The target was bis(5'-nucleosyl)-tetraphosphatase [asymmetrical] from Archaea.

Target sequence: MEREKSSGMIVYRIVDGKREFLLLVRKEGFLDFPKGHIEAGETEEAAAIREVREETGLNLEPARGFRYVQEYWYSTRQGRINKEVVMFISRANAGDVVKISHEHIGYKWITYEDCLLQLSFKNQIDMLKTATRKLDEIDAAVH

Starting minibinder: MSFEIIGKTEHINKDGDRIVLNELKESEDSEELFVAIIIFDKKGKFLWSAFYNMNDPDAYKLFKKTLKEALQ

Here is the predicted structure of the unmutated complex.
Amino acid sequence: MEREKSSGMIVYRIVDGKREFLLLVRKEGFLDFPKGHIEAGETEEAAAIREVREETGLNLEPARGFRYVQEYWYSTRQGRINKEVVMFISRANAGDVVKISHEHIGYKWITYEDCLLQLSFKNQIDMLKTATRKLDEIDAAVH
Amino acid sequence: MSFEIIGKTEHINKDGDRIVLNELKESEDSEELFVAIIIFDKKGKFLWSAFYNMNDPDAYKLFKKTLKEALQ
Repeated sequence: MEREKSSGMIVYRIVDGKREFLLLVRKEGFLDFPKGHIEAGETEEAAAIREVREETGLNLEPARGFRYVQEYWYSTRQGRINKEVVMFISRANAGDVVKISHEHIGYKWITYEDCLLQLSFKNQIDMLKTATRKLDEIDAAVH
Repeated sequence: MSFEIIGKTEHINKDGDRIVLNELKESEDSEELFVAIIIFDKKGKFLWSAFYNMNDPDAYKLFKKTLKEALQ
């Protein structure tokens, strides 16, 4: 059984007072947050910053105080792989332009409510709910 | 996370858009069925997509509405 570690970010923006989350469209058509493999000698934060830049063209710093770990399994012809994904949160500007890598066919900015209907994996939905609670705490602390 | 495509249907609407339906499972043993709707314009440019868990009644209802609108 092989193990993989990845890192990425829940990227959001505010448009007309509503949060929209950035999802990348895989060639198969399912949605995923920007993330990728942590390289040797690389911190989780550095990997997240690099992968978000590589996959979306955005230069974003992770917000302090949120770190979420997902763990799941998938099968290949070579066997099962245990995947650990560390996710951070970051805010993009409404005018930021996304430039996807060749590994994706498109991207979407999706409201929280629509994410609950369009994300296929419970761990992604649970993560987004946790992230939203954190963002609500941050918003309350500002005002 | 990865999926296997277990079925694929394509349709060309009157505007020349290509509407792709991929049926997906995480593995052959999975009980959950997912469907992706992917739309390309007549020049092959990605327009939009949506992804639904067909075992979720709310998602299935939204899938049917979305597909009907895409096929107009």

All structures and binding effects described here were predicted by computation, not measured.

Trial 1 made the edit M1L on the starting design, which served as the first template (the best design so far). The binder's N-terminal Met1 packed against target Phe121 and hydrogen-bonded through its backbone to target Tyr72. Predicted binding was essentially unchanged. Leu1 kept both interactions and also leaned on Tyr72, so the two hydrophobic side chains seemed interchangeable. The template stayed as it was.

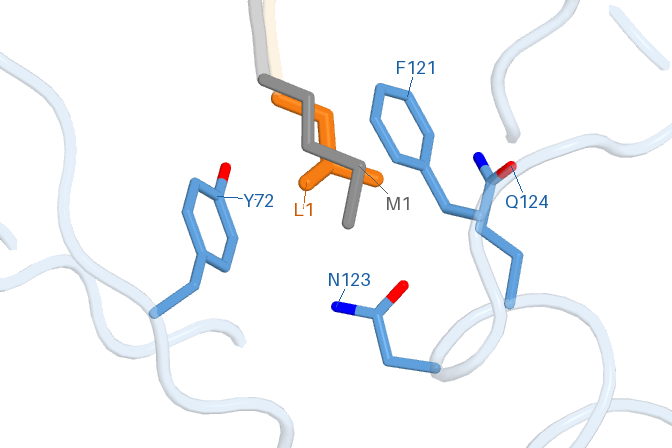
M1L with the old side chain in gray, the new one in orange, and target Tyr72, Phe121, Asn123 and Gln124 in blue. Each close-up shows one of several predicted models, with close polar atoms joined by dashes; the description keeps to bonds found in a majority of the models.

Trial 2 combined M1I/F51L, replacing Met1 along with Phe51, which lay in the binder's fourth strand against target Phe30 and Ser120. The pair ranked about level with the template and was not kept. Ile1 behaved like methionine, while Leu51 held the old contacts, reached target Phe121 and formed a backbone hydrogen bond to Ser120. Binder Ser49 also bonded to the backbone of target Gly29, but these additions brought no net benefit.

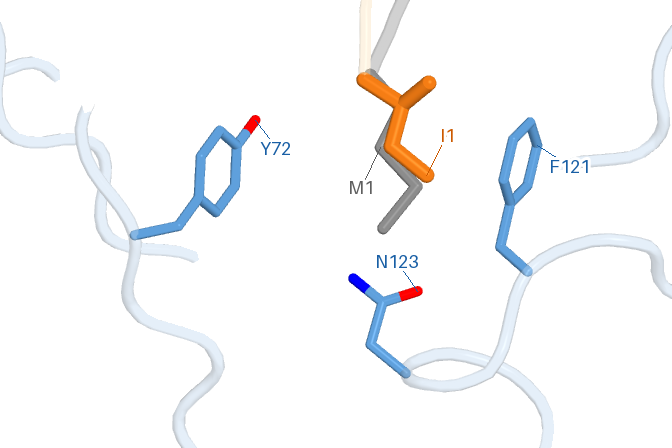
M1I beside target Tyr72, Phe121 and Asn123.

Trial 3 changed the binder's third strand with F34L/I38V. Phe34 rested on target Ser120, and Ile38 on target Gly29 and Ile105. The modelled interface deteriorated, and the binder could no longer be placed reliably. Both edits shrank a hydrophobic side chain and may have left too little packing surface, though their effects could not be separated. Both were dropped.

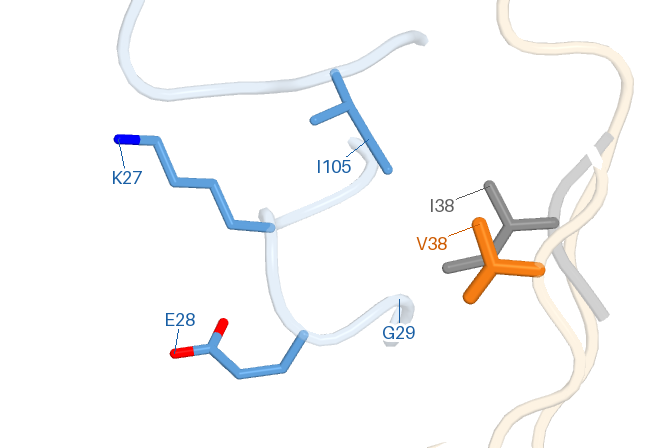
I38V with target Lys27, Glu28, Gly29 and Ile105.

Trial 4 tested M1R, again replacing the methionine that met target Tyr72 and Phe121. Predicted binding was stronger, and this design became the template. Arg1 packed against target Phe30, Tyr72 and Phe121, and its backbone now bonded to target Arg26. Elsewhere, binder Phe34 reached target Phe121 and binder Phe51 reached target Gly29. Arginine's long chain and flat, charged tip can both lie against aromatic rings, which may explain why it helped where leucine had not.

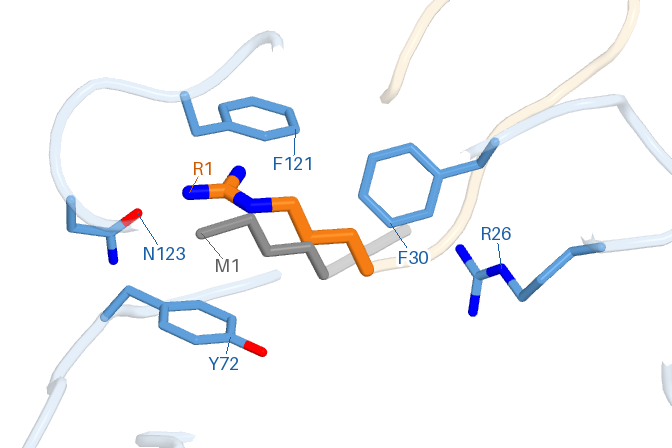
M1R among target Arg26, Phe30, Tyr72, Phe121 and Asn123.

Trial 5 introduced I19V in the binder's second strand, where Ile19 had no lasting contact with the target. The modelled interaction was about as strong as before. Val19 also stayed clear of the target, so removing one carbon probably mattered little, although binder Arg1 lost its packing on target Tyr72. The edit was not adopted.

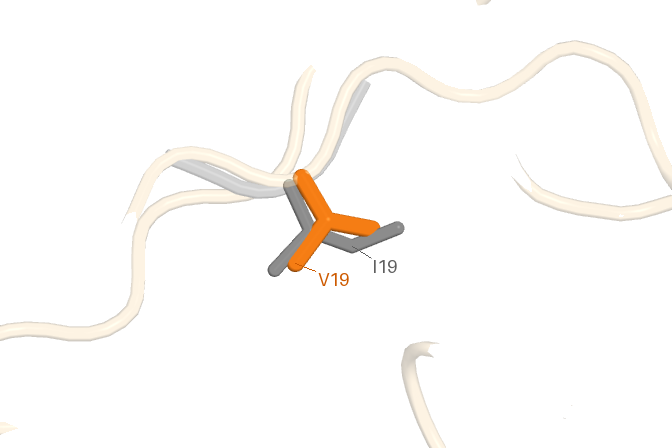
I19V, with no target residue near enough to be drawn.

Trial 6 made F46H in a binder loop, where Phe46 covered target Val25, Ile105 and Gly106. The design ranked lower and had no dependable binding pose. That patch of the target was nonpolar, and a smaller, more polar histidine was probably a poor match for it. The template kept Phe46.

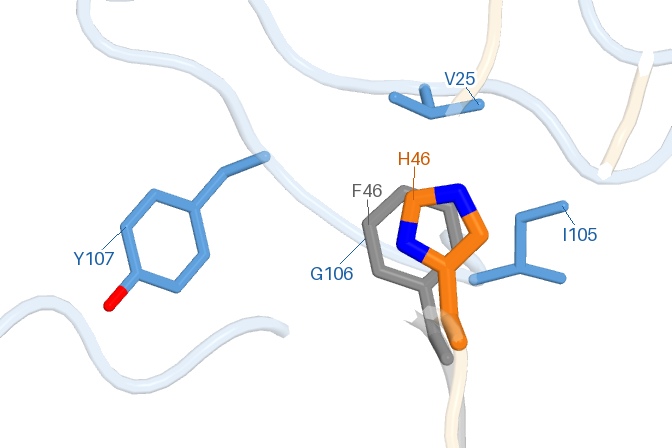
F46H next to target Val25, Ile105, Gly106 and Tyr107.

Trial 7 added two negative charges through S30D/W48D. Neither the binder's loop residue Ser30 nor Trp48, in its fourth strand, touched the target consistently. The modelled interface improved, and both edits entered the template. Asp48 formed a salt bridge with target Lys108, while Asp30 remained out of contact. The new charge pair was the likeliest reason, but neither edit was tested alone.

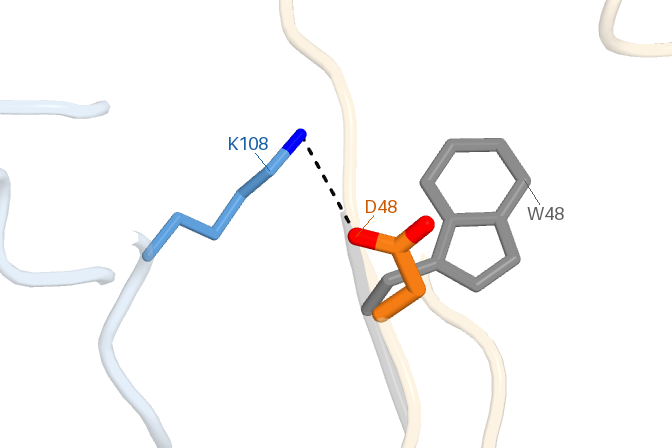
W48D with target Lys108.

Trial 8 paired F34M/L62W. Binder Phe34 now lay against target Ser120 and Phe121, and Leu62, in the binder's helix, touched target Leu117. Predicted binding was weaker, so the template stood. Trp62 still met Leu117, but Met34 retained only Ser120, and binder Arg1 came away from target Phe30. The loss of ring-to-ring packing at position 34 was a plausible cause, though the bulky tryptophan could also have contributed.

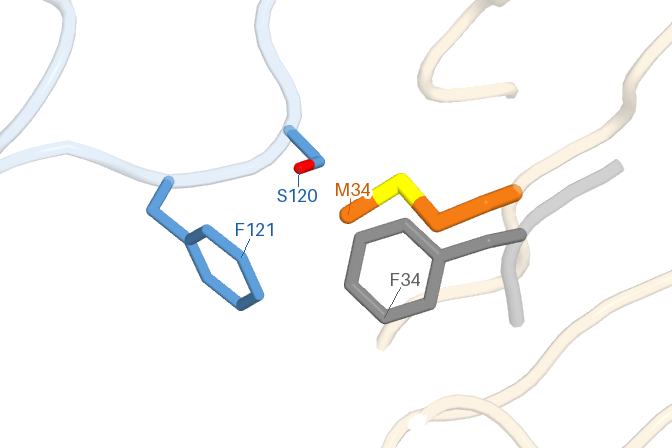
F34M beside target Ser120 and Phe121.

Trial 9 applied S49T/F51A to the binder's fourth strand. Ser49 made a backbone hydrogen bond to target Lys108, and Phe51 at this stage packed on target Gly29, Phe30, Leu31 and Ser120. The modelled interaction got far stronger, and both edits were carried forward. Thr49 packed against target Val25 and Leu31 and bonded to the backbone of Gly29. Ala51 touched Phe30 and made a backbone hydrogen bond to Ser120.

The surrounding contacts shifted too. Binder Leu24 and Phe34 closed on target Phe30, while binder Arg1 left that ring and regained its backbone bond to target Tyr72. Binder Glu26 and Leu62 lost their contacts with target Phe121 and Leu117, respectively. Removing the large ring may have let the binder's sheet settle around Phe30, with threonine's methyl group adding nonpolar packing. Similar hydrogen bonds had appeared with Leu51 without any gain, so they were probably not the whole explanation.

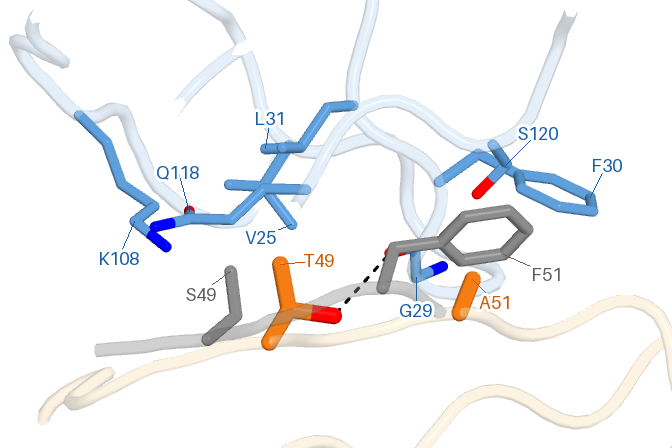
S49T/F51A with target Val25, Gly29, Phe30, Leu31, Lys108, Gln118 and Ser120.

Trial 10 restored two starting residues with R1M/A51F. Binder Arg1 had backbone bonds to target Arg26 and Tyr72 and packed on Tyr72 and Phe121, while binder Ala51 met target Phe30 and Ser120. The design ranked far lower and was set aside. Met1 lacked the bond to Arg26, Phe51 lacked the bond to Ser120, and binder Leu24 and Phe34 both lost target Phe30. This fitted the idea that a ring at position 51 kept its neighbors off Phe30, although losing arginine probably cost something too. Thr49 could not sustain the gain without these two residues.

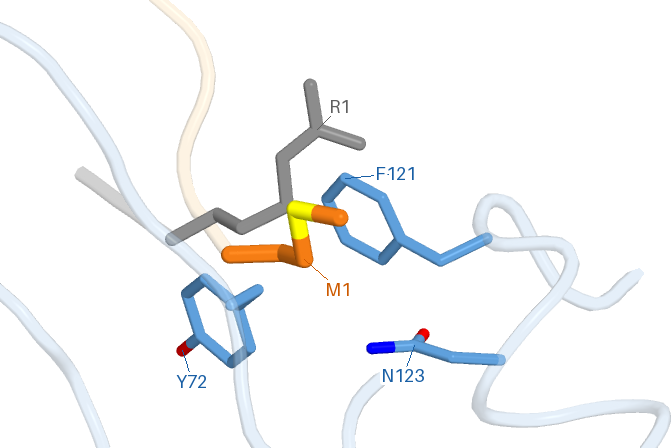
R1M near target Tyr72, Phe121 and Asn123.

Trial 11 tested S27D/A36S. In the binder, loop residue Ser27 only grazed target Ser75, and Ala36, in the third strand, sat against target Gly29. The modelled interface neither improved nor deteriorated appreciably, and the template was retained. Asp27 remained marginal, while Ser36 kept Gly29 and added a hydrogen bond to the backbone of target Glu28. That bond may only have repaid the cost of taking a hydroxyl out of water.

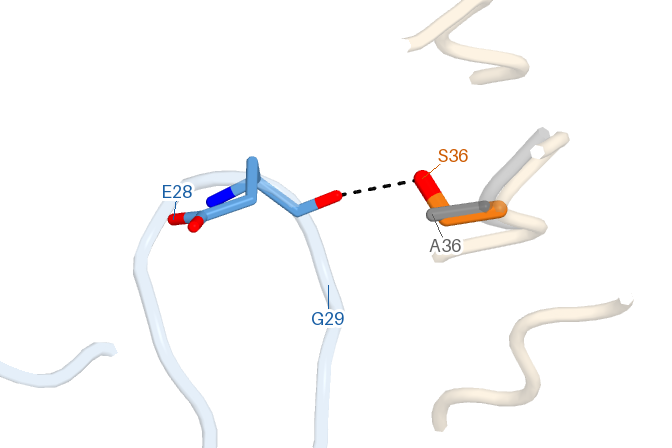
A36S with target Glu28 and Gly29.

Trial 12 joined S27D/F34Y, changing the same peripheral serine and binder Phe34, which now packed on target Phe30 and Phe121. Predicted binding held steady, and neither edit was kept. Asp27 had no persistent contact, and Tyr34 met both target rings, apparently doing the same job as phenylalanine.

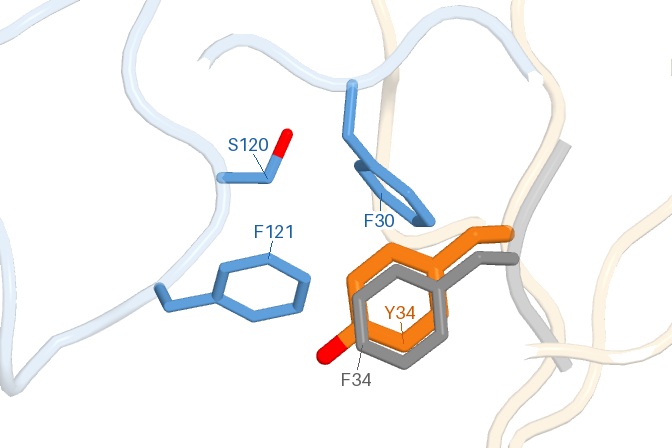
F34Y beside target Phe30, Ser120 and Phe121.

Trial 13 made N22T/F34H. Asn22, in the binder's second strand, bonded to the backbone of target Glu28, and binder Phe34 lay against target Phe30 and Phe121. The modelled interface deteriorated sharply, and the pair was discarded. Thr22 nevertheless kept the bond and packed on Glu28, while His34 touched both rings and added hydrogen bonds to target Ser120. Binder Arg1 gained a bond to target Asn123 but lost the one to Arg26, and binder Phe3 and Leu24 lost target Phe30 and Glu28, respectively. The contacts did not readily explain so large a drop. A polar ring may have suited this hydrophobic site poorly, but Thr22 could not be excluded as a cause.

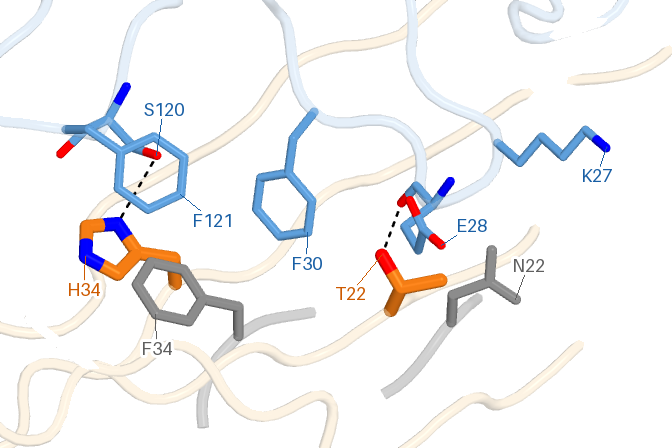
N22T/F34H with target Lys27, Glu28, Phe30, Ser120 and Phe121.

Trial 14 examined F34Y alone, at the binder residue touching target Phe30 and Phe121. It ranked alongside the template and did not replace it. Tyr34 again preserved both contacts, suggesting that the six-membered ring did the work and the hydroxyl was merely tolerated.

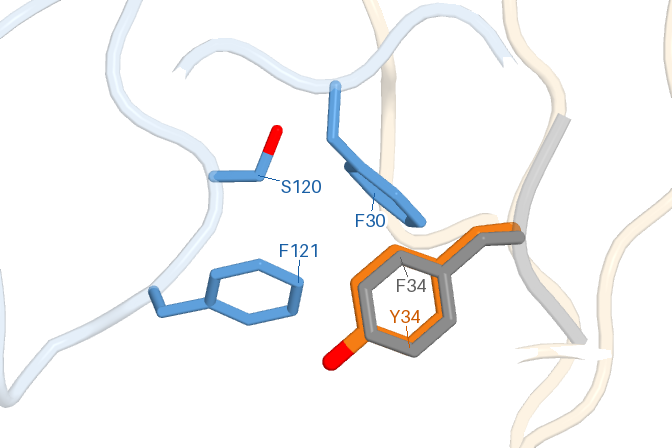
F34Y on its own, with target Phe30, Ser120 and Phe121.

Trial 15 isolated A36S, where binder Ala36 faced target Gly29. There was little change in predicted binding, and alanine stayed. Ser36 kept the contact and once more bonded to the backbone of target Glu28, so either small residue appeared to fit.

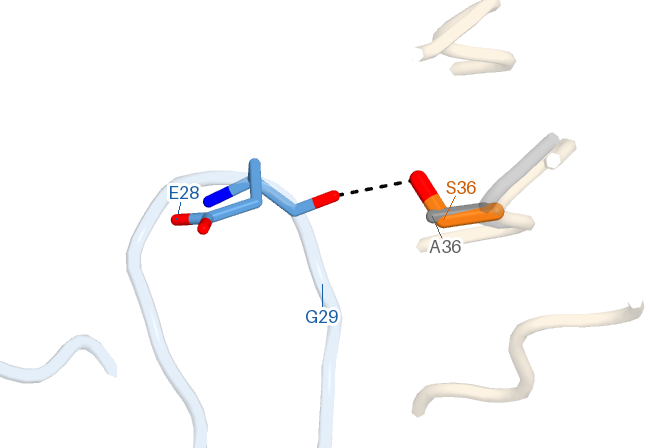
A36S on its own, beside target Glu28 and Gly29.

Trial 16 tried F40M in the binder's third strand, where Phe40 just brushed target Ile105. The modelled interaction remained much the same, as did the template. Met40 made no regular contact with the target, and the ring it replaced had probably contributed little.

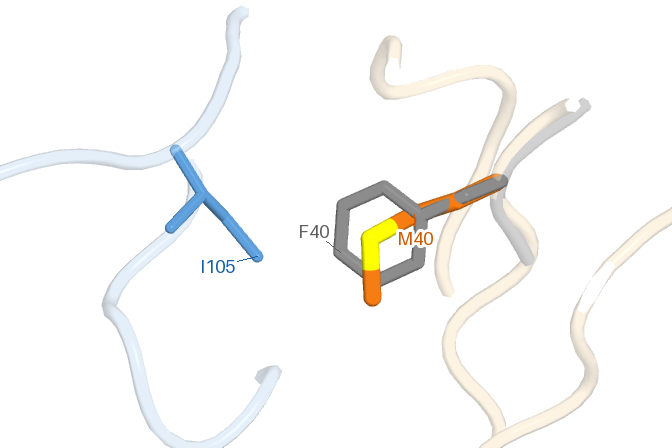
F40M near target Ile105.

Trial 17 combined F3Y/F34Q. Binder Phe3, in the N-terminal loop, and binder Phe34 each packed on target Phe30 and Phe121. Predicted binding was much weaker, and the edits were not taken up. Tyr3 kept both contacts, but Gln34 lay against target Ser120 and Phe121 and no longer reached Phe30. Binder Arg1 lost target Arg26 and Phe121, and binder Thr49 lost target Leu31. Putting a polar amide into the aromatic cluster was the more likely cause, though the hydroxyl of Tyr3 was never tested separately.

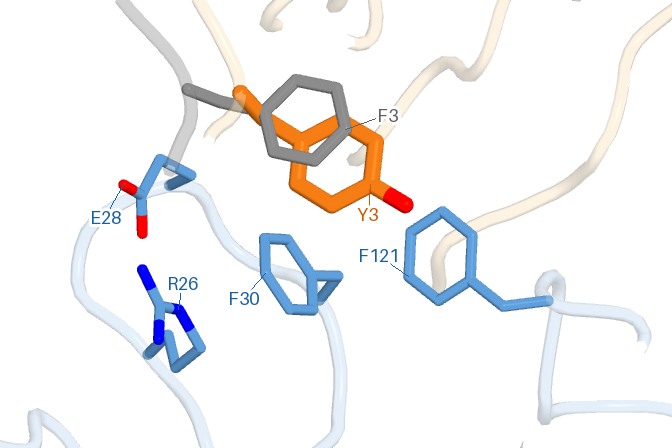
F3Y with target Arg26, Glu28, Phe30 and Phe121.

The best design overall was the template from trial 9, carrying M1R/S30D/W48D/S49T/F51A. It ranked far higher than the starting design and had a confidently predicted interface.

Final sequence: RSFEIIGKTEHINKDGDRIVLNELKESEDDEELFVAIIIFDKKGKFLDTAAYNMNDPDAYKLFKKTLKEALQ

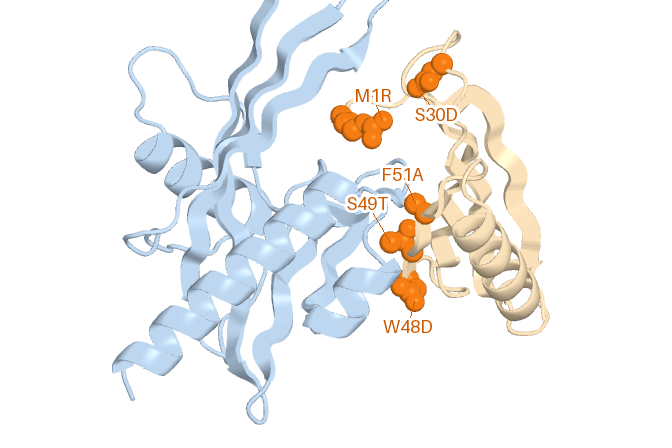
The final complex, with the target in pale blue, the binder in pale orange and the side chains that differ from the start as orange spheres.

The predictions favored a binder that enclosed target Phe30 and Phe121, using phenylalanine at binder position 3, leucine at 24 and phenylalanine or tyrosine at 34. Arginine was preferred at binder position 1, against target Tyr72 and Phe121. In the fourth strand, they favored threonine at 49 together with alanine at 51, which packed on target Val25, Leu31 and Phe30 and bonded to Gly29 and Ser120.

The nonpolar patch around target Val25 and Ile105 was best served by binder Phe46, with Ile38 beside it. Along the target's Glu28–Gly29 turn, the favored design kept Ile5, the hydrogen bond from Asn22 and a small residue, alanine or serine, at 36. Aspartate at binder position 48 complemented target Lys108, while the substitutions tried at binder positions 19, 27 and 40 made little difference.

The predictions argued against histidine at binder position 46. With less certainty, because those edits came in pairs, they also argued against restoring the large ring at 51, shortening Ile38, or putting leucine, methionine, histidine or glutamine at 34. Extra hydrogen bonds did not reliably strengthen predicted binding, and preserving the packing around the target's aromatic rings appeared to matter more.